# An antibody Fv against a plasmid stabilization protein

The surface this antibody covered in its starting model included a largely nonpolar loop with one acidic residue and, nearby, a stretch rich in arginine and lysine. It belongs to a plasmid stabilization protein from the Microgenomates group. All structures and outcomes here come from computer prediction, not measurement, and real binding may differ.

Target sequence: MYEVKFTPKGKRDLKKLSKDIRSRVVKKLEFYSKEPDPLEFSKPLVDLPPATHRFKVGSYRIAFYIEEKIIFIVRIRHRKDIYR

Starting heavy and light variable domains: VH: EVQLVESGAEVKKPGASVKVSCKASGYTFTDHAIHWVRQAPGQRLEWMGWIRTFDGATKYSQKFQDRVTITRDTSASTAYMELSSLRSEDTAIYYCARLITYSRHYDEGNLDAYISYWGQGTLVTVSS VL: QSALTQPASVSGSPGQSITISCTGTSSNIGGDNHVSWFQQHPGKAPKLMLYDVSNRPSGVSSRFSGSKSGNTASLTISGLQAEDEADYYCSSLDDSAKIVFGGGTKLTVL

A model of the two together, with the target as the first chain:
């Protein structure tokens, strides 16, 4: 259906996740990529180019855009950095 | 220095249209959406819509969606807001703005991205 | 009839603390919604005081703080000063990626 690729920043973010969170993110991305319309699981982003949408996995957000049936992962970040 | 400079004040008759421009400088125009917010004299702020400047996608307030069109010209670093079928209650100051709309955890260390910027405002007066 | 409810006015004396509430729903405040606070003096464009509930932009005094509990966001101003007298607006990014403003609160410093 869709292929998933990571930008350099997206790949670095993925590697920084704990093993547990990384596994959940990868499983969710695999699930979304097999859907007829992955955007149905997303919400629009206003202000993070080149990303247009984001997925939610627990407290993490996965910013992405789609080009020619490829989901490009731009960033993976915790929704809230509660300065602790 | 980031600036948003709007076009000058306008006087219109009911039923006419107005198009306000917002020229951005001091940053990469396609990095940030432009919002349009109006304020009638003595009244609250009303959000009208935004344009995502890198691809031109828009989102409009339900109140204005039938009458507002927001566009941009990336080569001119300029956003536009056009409001049609003007009424006297459309008399207001119209601001363009660059707002903060997502978690800053996506954008490490860019302090400029954590500040909102507003145009000087454009007074549009609708009178018969 | 604004989607976010603020008190119409609040007042305080110099040196006191005051709090302005902003109440919405689970779709515009209560979720993981981005909430901002703006200060507006007469004849001026709004100035951002807080973003994402509690973060201060560079140049904003630490006297301004923010929080959120359930469907209510709050702005607290400690050590109240005469220049704090202004209109204050909350805003949020709702679940449909639209901005929603509160009705505004006039702060009077007595």
């Amino acid at each position: 259906m869709y292929e998933v690729k990571f930008t350099p920043k997206g790949k670095r973010d993925l590697k920084k996740l704990s093993k547990d969170i990384r596994s959940r993110v990868v499983k969710k991305l695999e699930f979304y990529s097999k859907e007829p319309d992955p955007l149905e699981f997303s919400k629009p982003l206003v202000d993070l180019p080149p990303a247009t949408h984001r997925f939610k996995v627990g407290s993490y957000r996965i910013a992405f855009y789609i080009e020619e049936k490829i989901i490009f992962i731009v960033r993976i970040r915790h929704r809230k950095d509660i300065y602790r | 220095e980031v600036q948003l400079v709007e076009s000058g004040a306008e006087v219109k008759k009911p039923g006419a249209s107005v198009k306000v421009s917002c020229k951005a400088s001091g940053y990469t125009f396609t990095d940030h959406a432009i919002h349009w917010v109006r304020q009638a004299p003595g009244q609250r702020l009303e959000w009208m819509g935004w344009i995502r400047t890198f691809d031109g996608a828009t989102k409009y307030s339900q109140k204005f969606q039938d009458r507002v069109t927001i566009t941009r010209d990336t080569s001119a670093s300029t956003a536009y807001m056009e409001l049609s079928s003007l009424r006297s209650e459309d008399t207001a100051i119209y601001y363009c703005a660059r707002l903060i709309t997502y978690s800053r955890h996506y954008d490490e260390g860019n302090l400029d991205a954590y500040i909102s910027y507003w145009g000087q405002g454009t007074l549009v007066t609708v009178s018969s | 009839q604004s989607a976010l409810t603020q008190p119409a006015s609040v007042s305080g004396s110099p040196g006191q603390s005051i709090t302005i509430s902003c109440t919405g729903t689970s779709s515009n405040i209560g979720g993981d919604n981005h909430v901002s606070w703006f200060q507006q003096h007469p004849g001026k464009a709004p100035k951002l005081m807080l973003y994402d509930v509690s973060n201060r932009p560079s140049g904003v005094s630490s006297r301004f703080s923010g929080s959120k509990s359930g469907n209510t966001a709050s702005l607290t101003i400690s050590g109240l000063q005469a220049e704090d007298e202004a209109d204050y607006y909350c805003s949020s990014l709702d679940d449909s990626a639209k901005i929603v403003f509160g009705g505004g609160t006039k702060l009077t410093v007595l």

Numbering runs sequentially along each chain rather than following an antibody scheme. Antibody residues are always labelled heavy or light, and all others belong to the target. Each step was made on the baseline, the best design up to that point, and compared with it.

## The heavy chain at the target loop and the basic stretch

Step 1 paired heavy H32D with heavy L99Q, and predicted binding was sharply reduced. Both original residues, in CDR-H1 and CDR-H3 respectively, had only grazed target D47, and the variant had no reliable binding pose. A new carboxylate might have repelled D47, or the glutamine might have disturbed loop packing, but the two effects could not be separated.

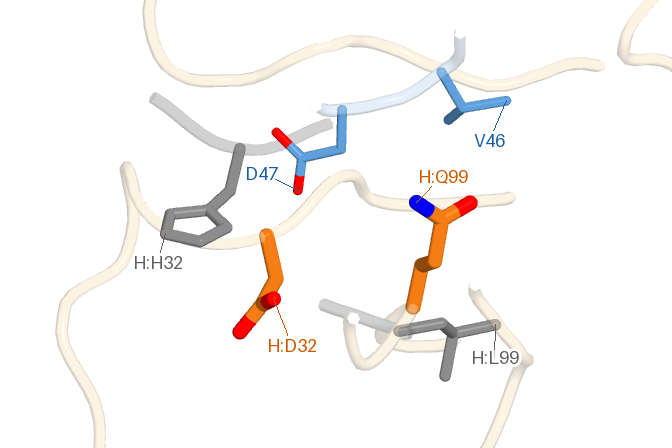
Heavy L99Q and heavy H32D near target V46 and D47, with old side chains in gray, new ones in orange and target residues in blue. These views use one predicted model apiece and draw its polar contacts as dashes; the text follows the consensus of the predictions, so the two can differ.

In step 2, heavy R52A with light L93F was predicted to diminish binding greatly. Heavy R52, in CDR-H2, had hydrogen-bonded to the backbone of target L45 and T52 while resting against V46 and T52. Light L93, in CDR-L3, had no consistent contact. The variant could not be placed with confidence. Losing the arginine was the likelier cause, since alanine cannot make those side-chain bonds.

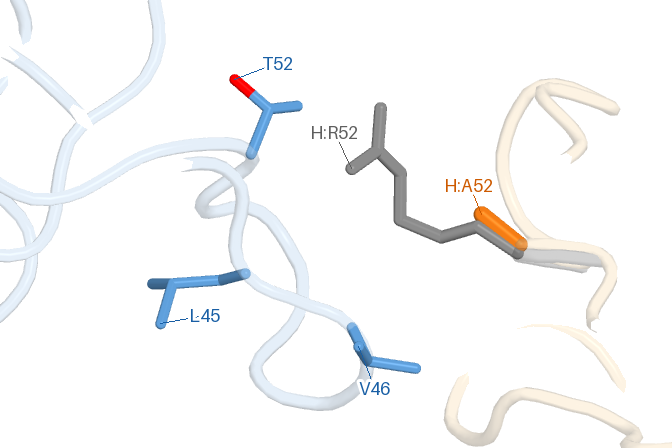
Heavy R52A beside target L45, V46 and T52, with the variant overlaid on the baseline pose.

Step 3 introduced heavy Y106M and light D32S, and predicted binding was much reduced. The backbone of heavy Y106, in CDR-H3, had hydrogen-bonded to target R75. Light D32, in CDR-L1, had formed salt bridges with R61 and R79 and a backbone hydrogen bond to R79. No dependable pose emerged, perhaps because serine lacks the charge to pair with those arginines.

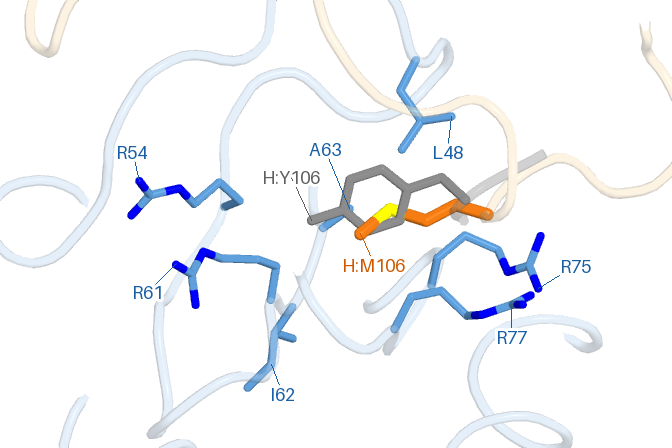
Heavy Y106M, overlaid on the baseline pose, with target L48, R54, R61, A63, R75 and R77.

Heavy A33H, alone in step 4, was predicted to diminish binding severely. The backbone of this CDR-H1 alanine had hydrogen-bonded to target D47, whereas the variant's placement was uncertain. A main chain so close to the target may leave no room for a ring.

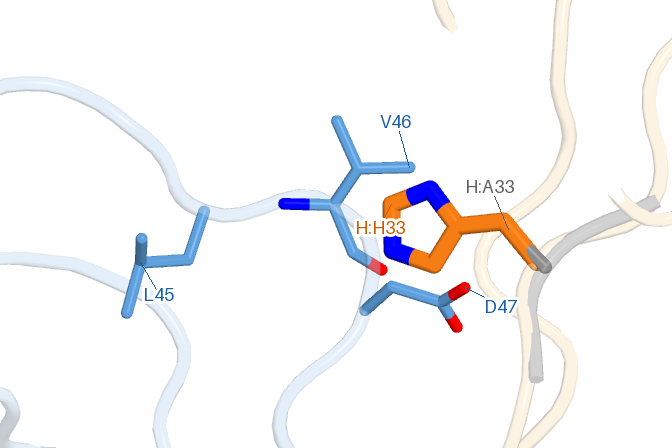
Heavy A33H next to target L45, V46 and D47, superimposed on the baseline pose.

With heavy D31H in step 5, predicted binding was essentially unchanged. The pose shifted, but both aspartate and histidine merely brushed target D47 and P49. This CDR-H1 position seemed too peripheral for its charge to matter much, and the change was not kept.

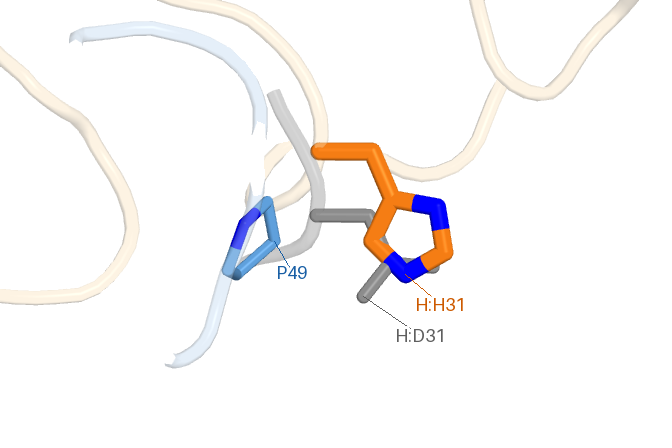
Heavy D31H near target P49.

Step 6 combined heavy Y106L with light A97Q, and predicted binding was reduced. Light A97, in CDR-L3, had lain against target P44, and heavy Y106 had its backbone bond to R75. Neither contact could be assessed in the variant, which lacked a trustworthy pose. A longer, polar glutamine may have fitted poorly against proline, though the leucine could also have contributed.

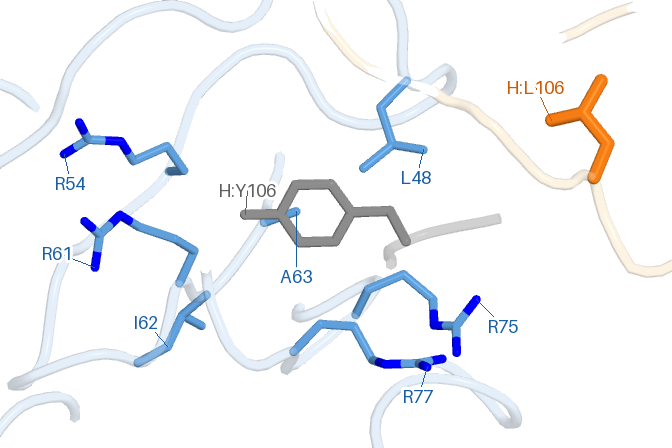
Heavy Y106L on the baseline pose, among target residues including L48, R54, R61, R75 and R77.

Step 7 tried heavy A33V, and predicted binding was again heavily reduced. No convincing pose remained to show the backbone bond to target D47. Valine and histidine differ in chemistry but are both larger than alanine, so crowding was the simplest inference.

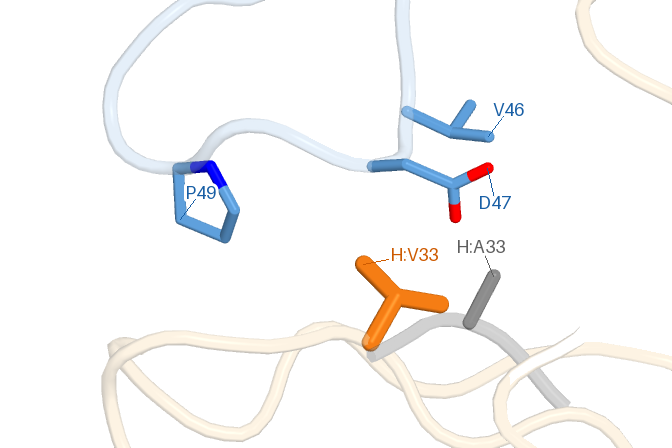
Heavy A33V with target V46, D47 and P49.

Heavy D31L and heavy Y106G, in step 8, left predicted binding about the same. The leucine skimmed target D47 and P49 as the aspartate had, while the glycine lost the bond to R75 and made no lasting contact. The tyrosine therefore seemed dispensable in this baseline, which cast suspicion on the light-chain changes in steps 3 and 6 without proving them responsible. Neither change was retained.

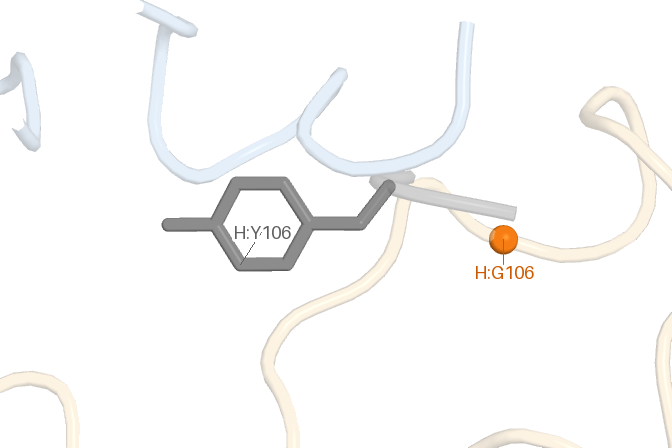
Heavy Y106G, with the baseline antibody overlaid on the new pose and no target residue close enough to draw.

In step 9, heavy R52L was predicted to diminish binding drastically. The arginine's contacts with target L45, V46 and T52 gave way to an unresolved pose. Leucine offers nonpolar bulk but no side-chain hydrogen-bond donor, suggesting that this site needed arginine's reach and polar tip.

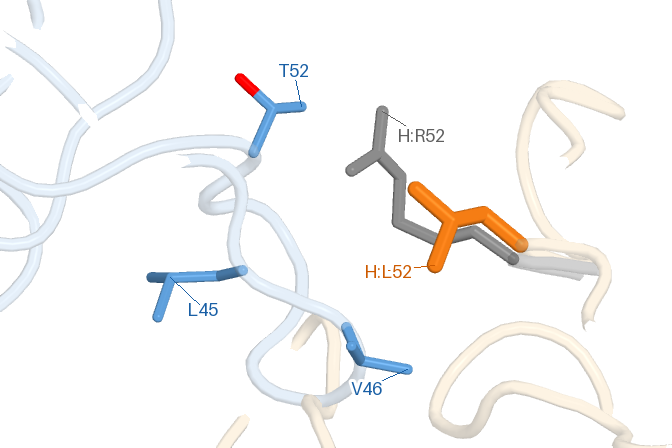
Heavy R52L beside target L45, V46 and T52, with the variant placed on the baseline pose.

## CDR-H3 and the target strands

Step 10 brought together heavy H32N and heavy H105W, and predicted binding was improved. The asparagine, like the histidine before it, hardly reached target D47. Heavy H105, in CDR-H3, had rested on K80 and D81. In a shifted pose, the tryptophan instead lay against L45, L48, R54, R61, A63, R75, R77 and I82, and its backbone hydrogen-bonded to R75 and R77. An indole suits such a pocket because it can cover aliphatic side chains and stack against arginines.

Elsewhere, heavy Y106 gained a hydrogen bond to the D47 backbone, heavy D107 formed a salt bridge with R75, and light D95 settled against K43. Light D52 lost its salt bridge with R79. The contacts pointed to the tryptophan, although this step did not isolate it. Both changes entered the baseline.

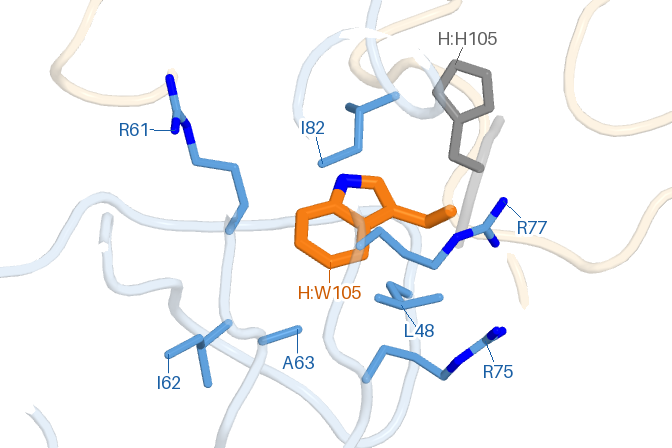
Heavy H105W among target L48, R61, I62, A63, R75, R77 and I82.

Heavy R104Y with light D95G, in step 11, was predicted to boost binding. Heavy R104 had leaned on target D81. The tyrosine lay against R61 and R79 instead, keeping the backbone hydrogen bond to R77. A neutral ring may suit these arginines better than another positive charge. In CDR-L3, the glycine gave up the aspartate's salt bridge and nearly all contact with K43.

The pose moved again, adding a main-chain hydrogen bond between heavy A33 and V46 and a contact between heavy W105 and I62. Both changes were carried forward, their separate contributions unknown.

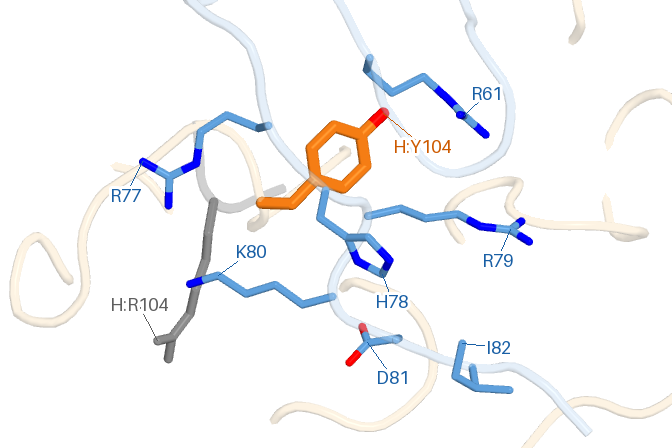
Heavy R104Y with target R61 and the stretch from R77 to I82.

Step 12 made heavy Y104K alone, and predicted binding was reduced. The lysine touched target R79 and K80 but lost the tyrosine's contact with R61 and its backbone bond to R77. Heavy W105 picked up a backbone bond to R77 while losing I62. This supported a preference for an aromatic ring over a cation in these basic surroundings.

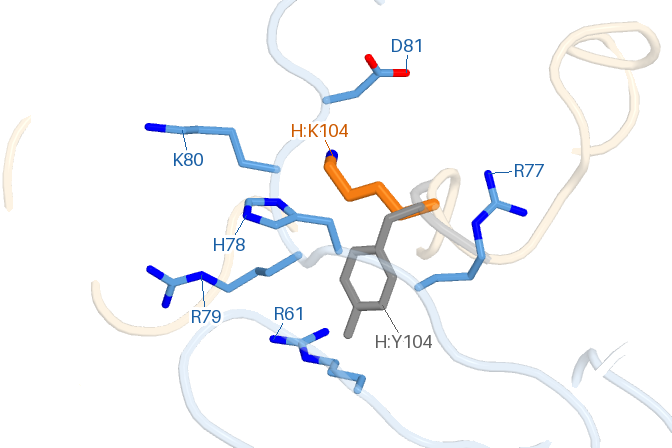
Heavy Y104K near target R61 and residues R77 to D81.

In step 13, heavy R52D with heavy D107W left predicted binding far below the baseline. Heavy D107, in CDR-H3, had formed salt bridges with target R75 and R77, which tryptophan cannot do. Nor could a short aspartate replace heavy R52 as a donor to the L45 and T52 backbone. The variant had no credible pose, and either change might have been enough.

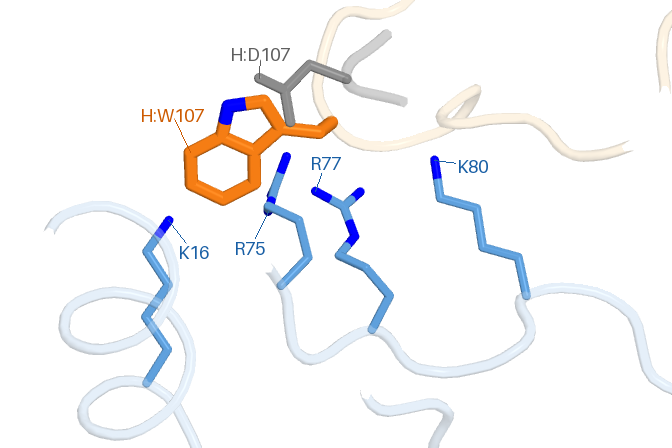
Heavy D107W with target K16, R75, R77 and K80, superimposed on the baseline pose.

Heavy W105H, a reversion in step 14, was predicted to diminish binding substantially. The pose shifted, and the histidine touched only target K80, leaving the pocket around L45, L48 and A63. Neighbouring contacts went too: heavy Y104 and heavy D107 lost their bonds to R77, and heavy Y106 its bond to D47. This single change showed the tryptophan's value in the model, and suggested that it held the surrounding loop in place.

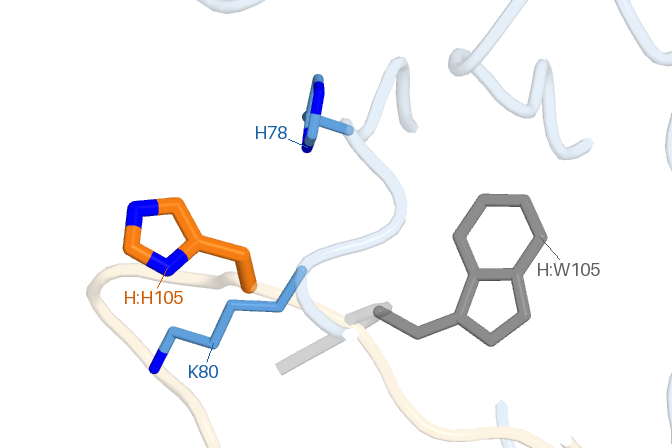
Heavy W105H near target H78 and K80, with the baseline antibody overlaid on the new pose.

## The light chain and the rim of the interface

Step 15 joined heavy N32I to light D32K, and predicted binding was strongly reduced. Heavy N32 had been in faint contact with target V46 and D47, while light D32 had formed salt bridges with R61 and R79. No pose could be assigned with confidence. Lysine would probably be repelled by those arginines, in keeping with step 3, although neither step changed light D32 alone.

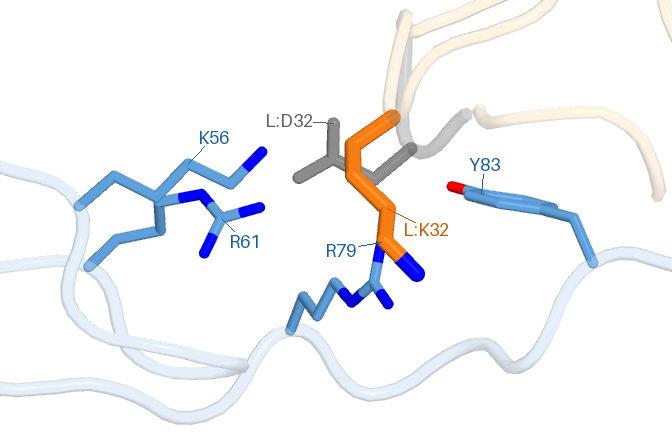
Light D32K with target K56, R61, R79 and Y83, overlaid on the baseline pose.

With light L93E in step 16, predicted binding was improved. The leucine had made no regular contact, and the glutamate only just reached target R54, so direct contact explained little. Negative charge may have helped near this basic surface, or the effect may have been indirect. Heavy N32 gained a hydrogen bond to D47, heavy W50 a contact with P44, and light D32 a salt bridge with K56. This variant became the baseline.

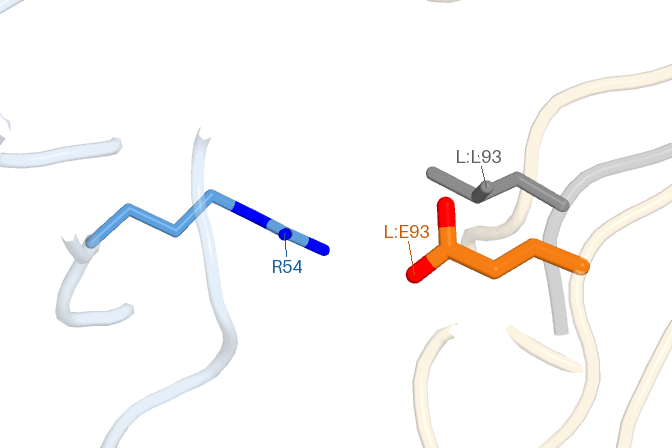
Light L93E near target R54.

Step 17 paired heavy T30A with heavy Y102L and was predicted to diminish binding. In CDR-H1, both threonine and alanine scarcely met target P49. In CDR-H3, heavy Y102 had lain against R54, whereas the leucine found no stable partner. Losing an aromatic contact with arginine was a plausible cause, but was not tested separately.

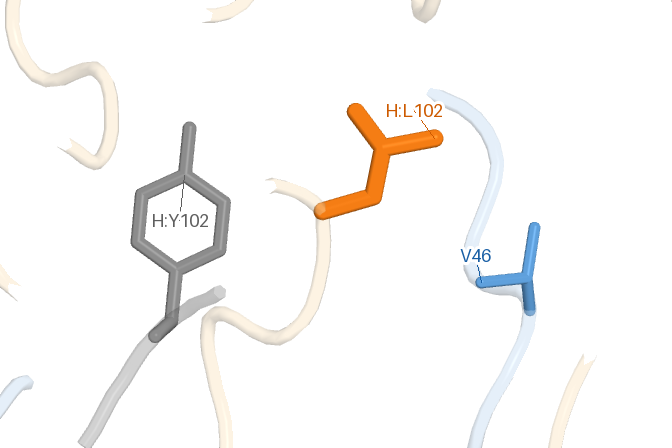
Heavy Y102L with target V46, showing the baseline antibody superimposed on the new pose.

## The whole interface

The best design came from step 16 and carried heavy H32N, heavy R104Y, heavy H105W, light L93E and light D95G. Its predicted binding was greatly improved over the start, and its interface was modelled with confidence.

Final sequences: VH: EVQLVESGAEVKKPGASVKVSCKASGYTFTDNAIHWVRQAPGQRLEWMGWIRTFDGATKYSQKFQDRVTITRDTSASTAYMELSSLRSEDTAIYYCARLITYSYWYDEGNLDAYISYWGQGTLVTVSS VL: QSALTQPASVSGSPGQSITISCTGTSSNIGGDNHVSWFQQHPGKAPKLMLYDVSNRPSGVSSRFSGSKSGNTASLTISGLQAEDEADYYCSSEDGSAKIVFGGGTKLTVL

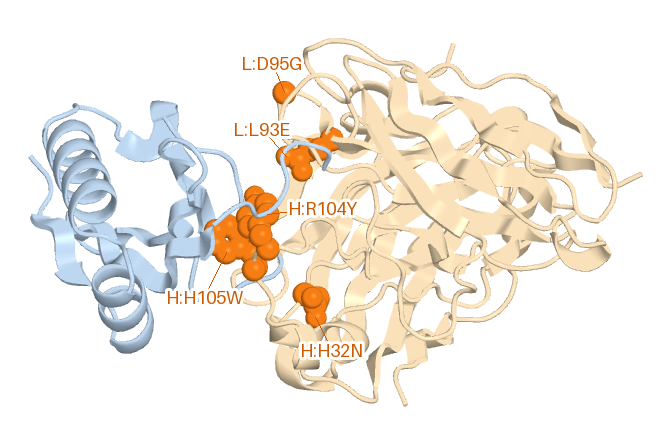
The final complex, with the target in pale blue, the antibody in pale orange and side chains that differ from the start as orange spheres.

Along the target loop, the predictions favored a small alanine at heavy 33, close to V46 and D47, and an arginine at heavy 52 to bond with the L45 and T52 backbone. Heavy N32 and heavy Y106 supplied hydrogen bonds to D47. Heavy W50, heavy F54 and light A97 covered nonpolar parts of the loop, though none was changed alone.

On the basic surface, the predictions favored aromatic rings and acids. The clearest preferences were tryptophan at heavy 105, in the pocket of leucines and arginines, and tyrosine at heavy 104, against R61 and R79. Glutamate was preferred to leucine at light 93. Paired changes gave weaker support for keeping heavy Y102 against R54, heavy D107 at R77, and light D32 among K56, R61 and R79. Heavy 31 appeared tolerant.

The predictions argued against enlarging heavy A33, replacing heavy R52, shrinking heavy W105, or pointing positive charge at the target's arginines.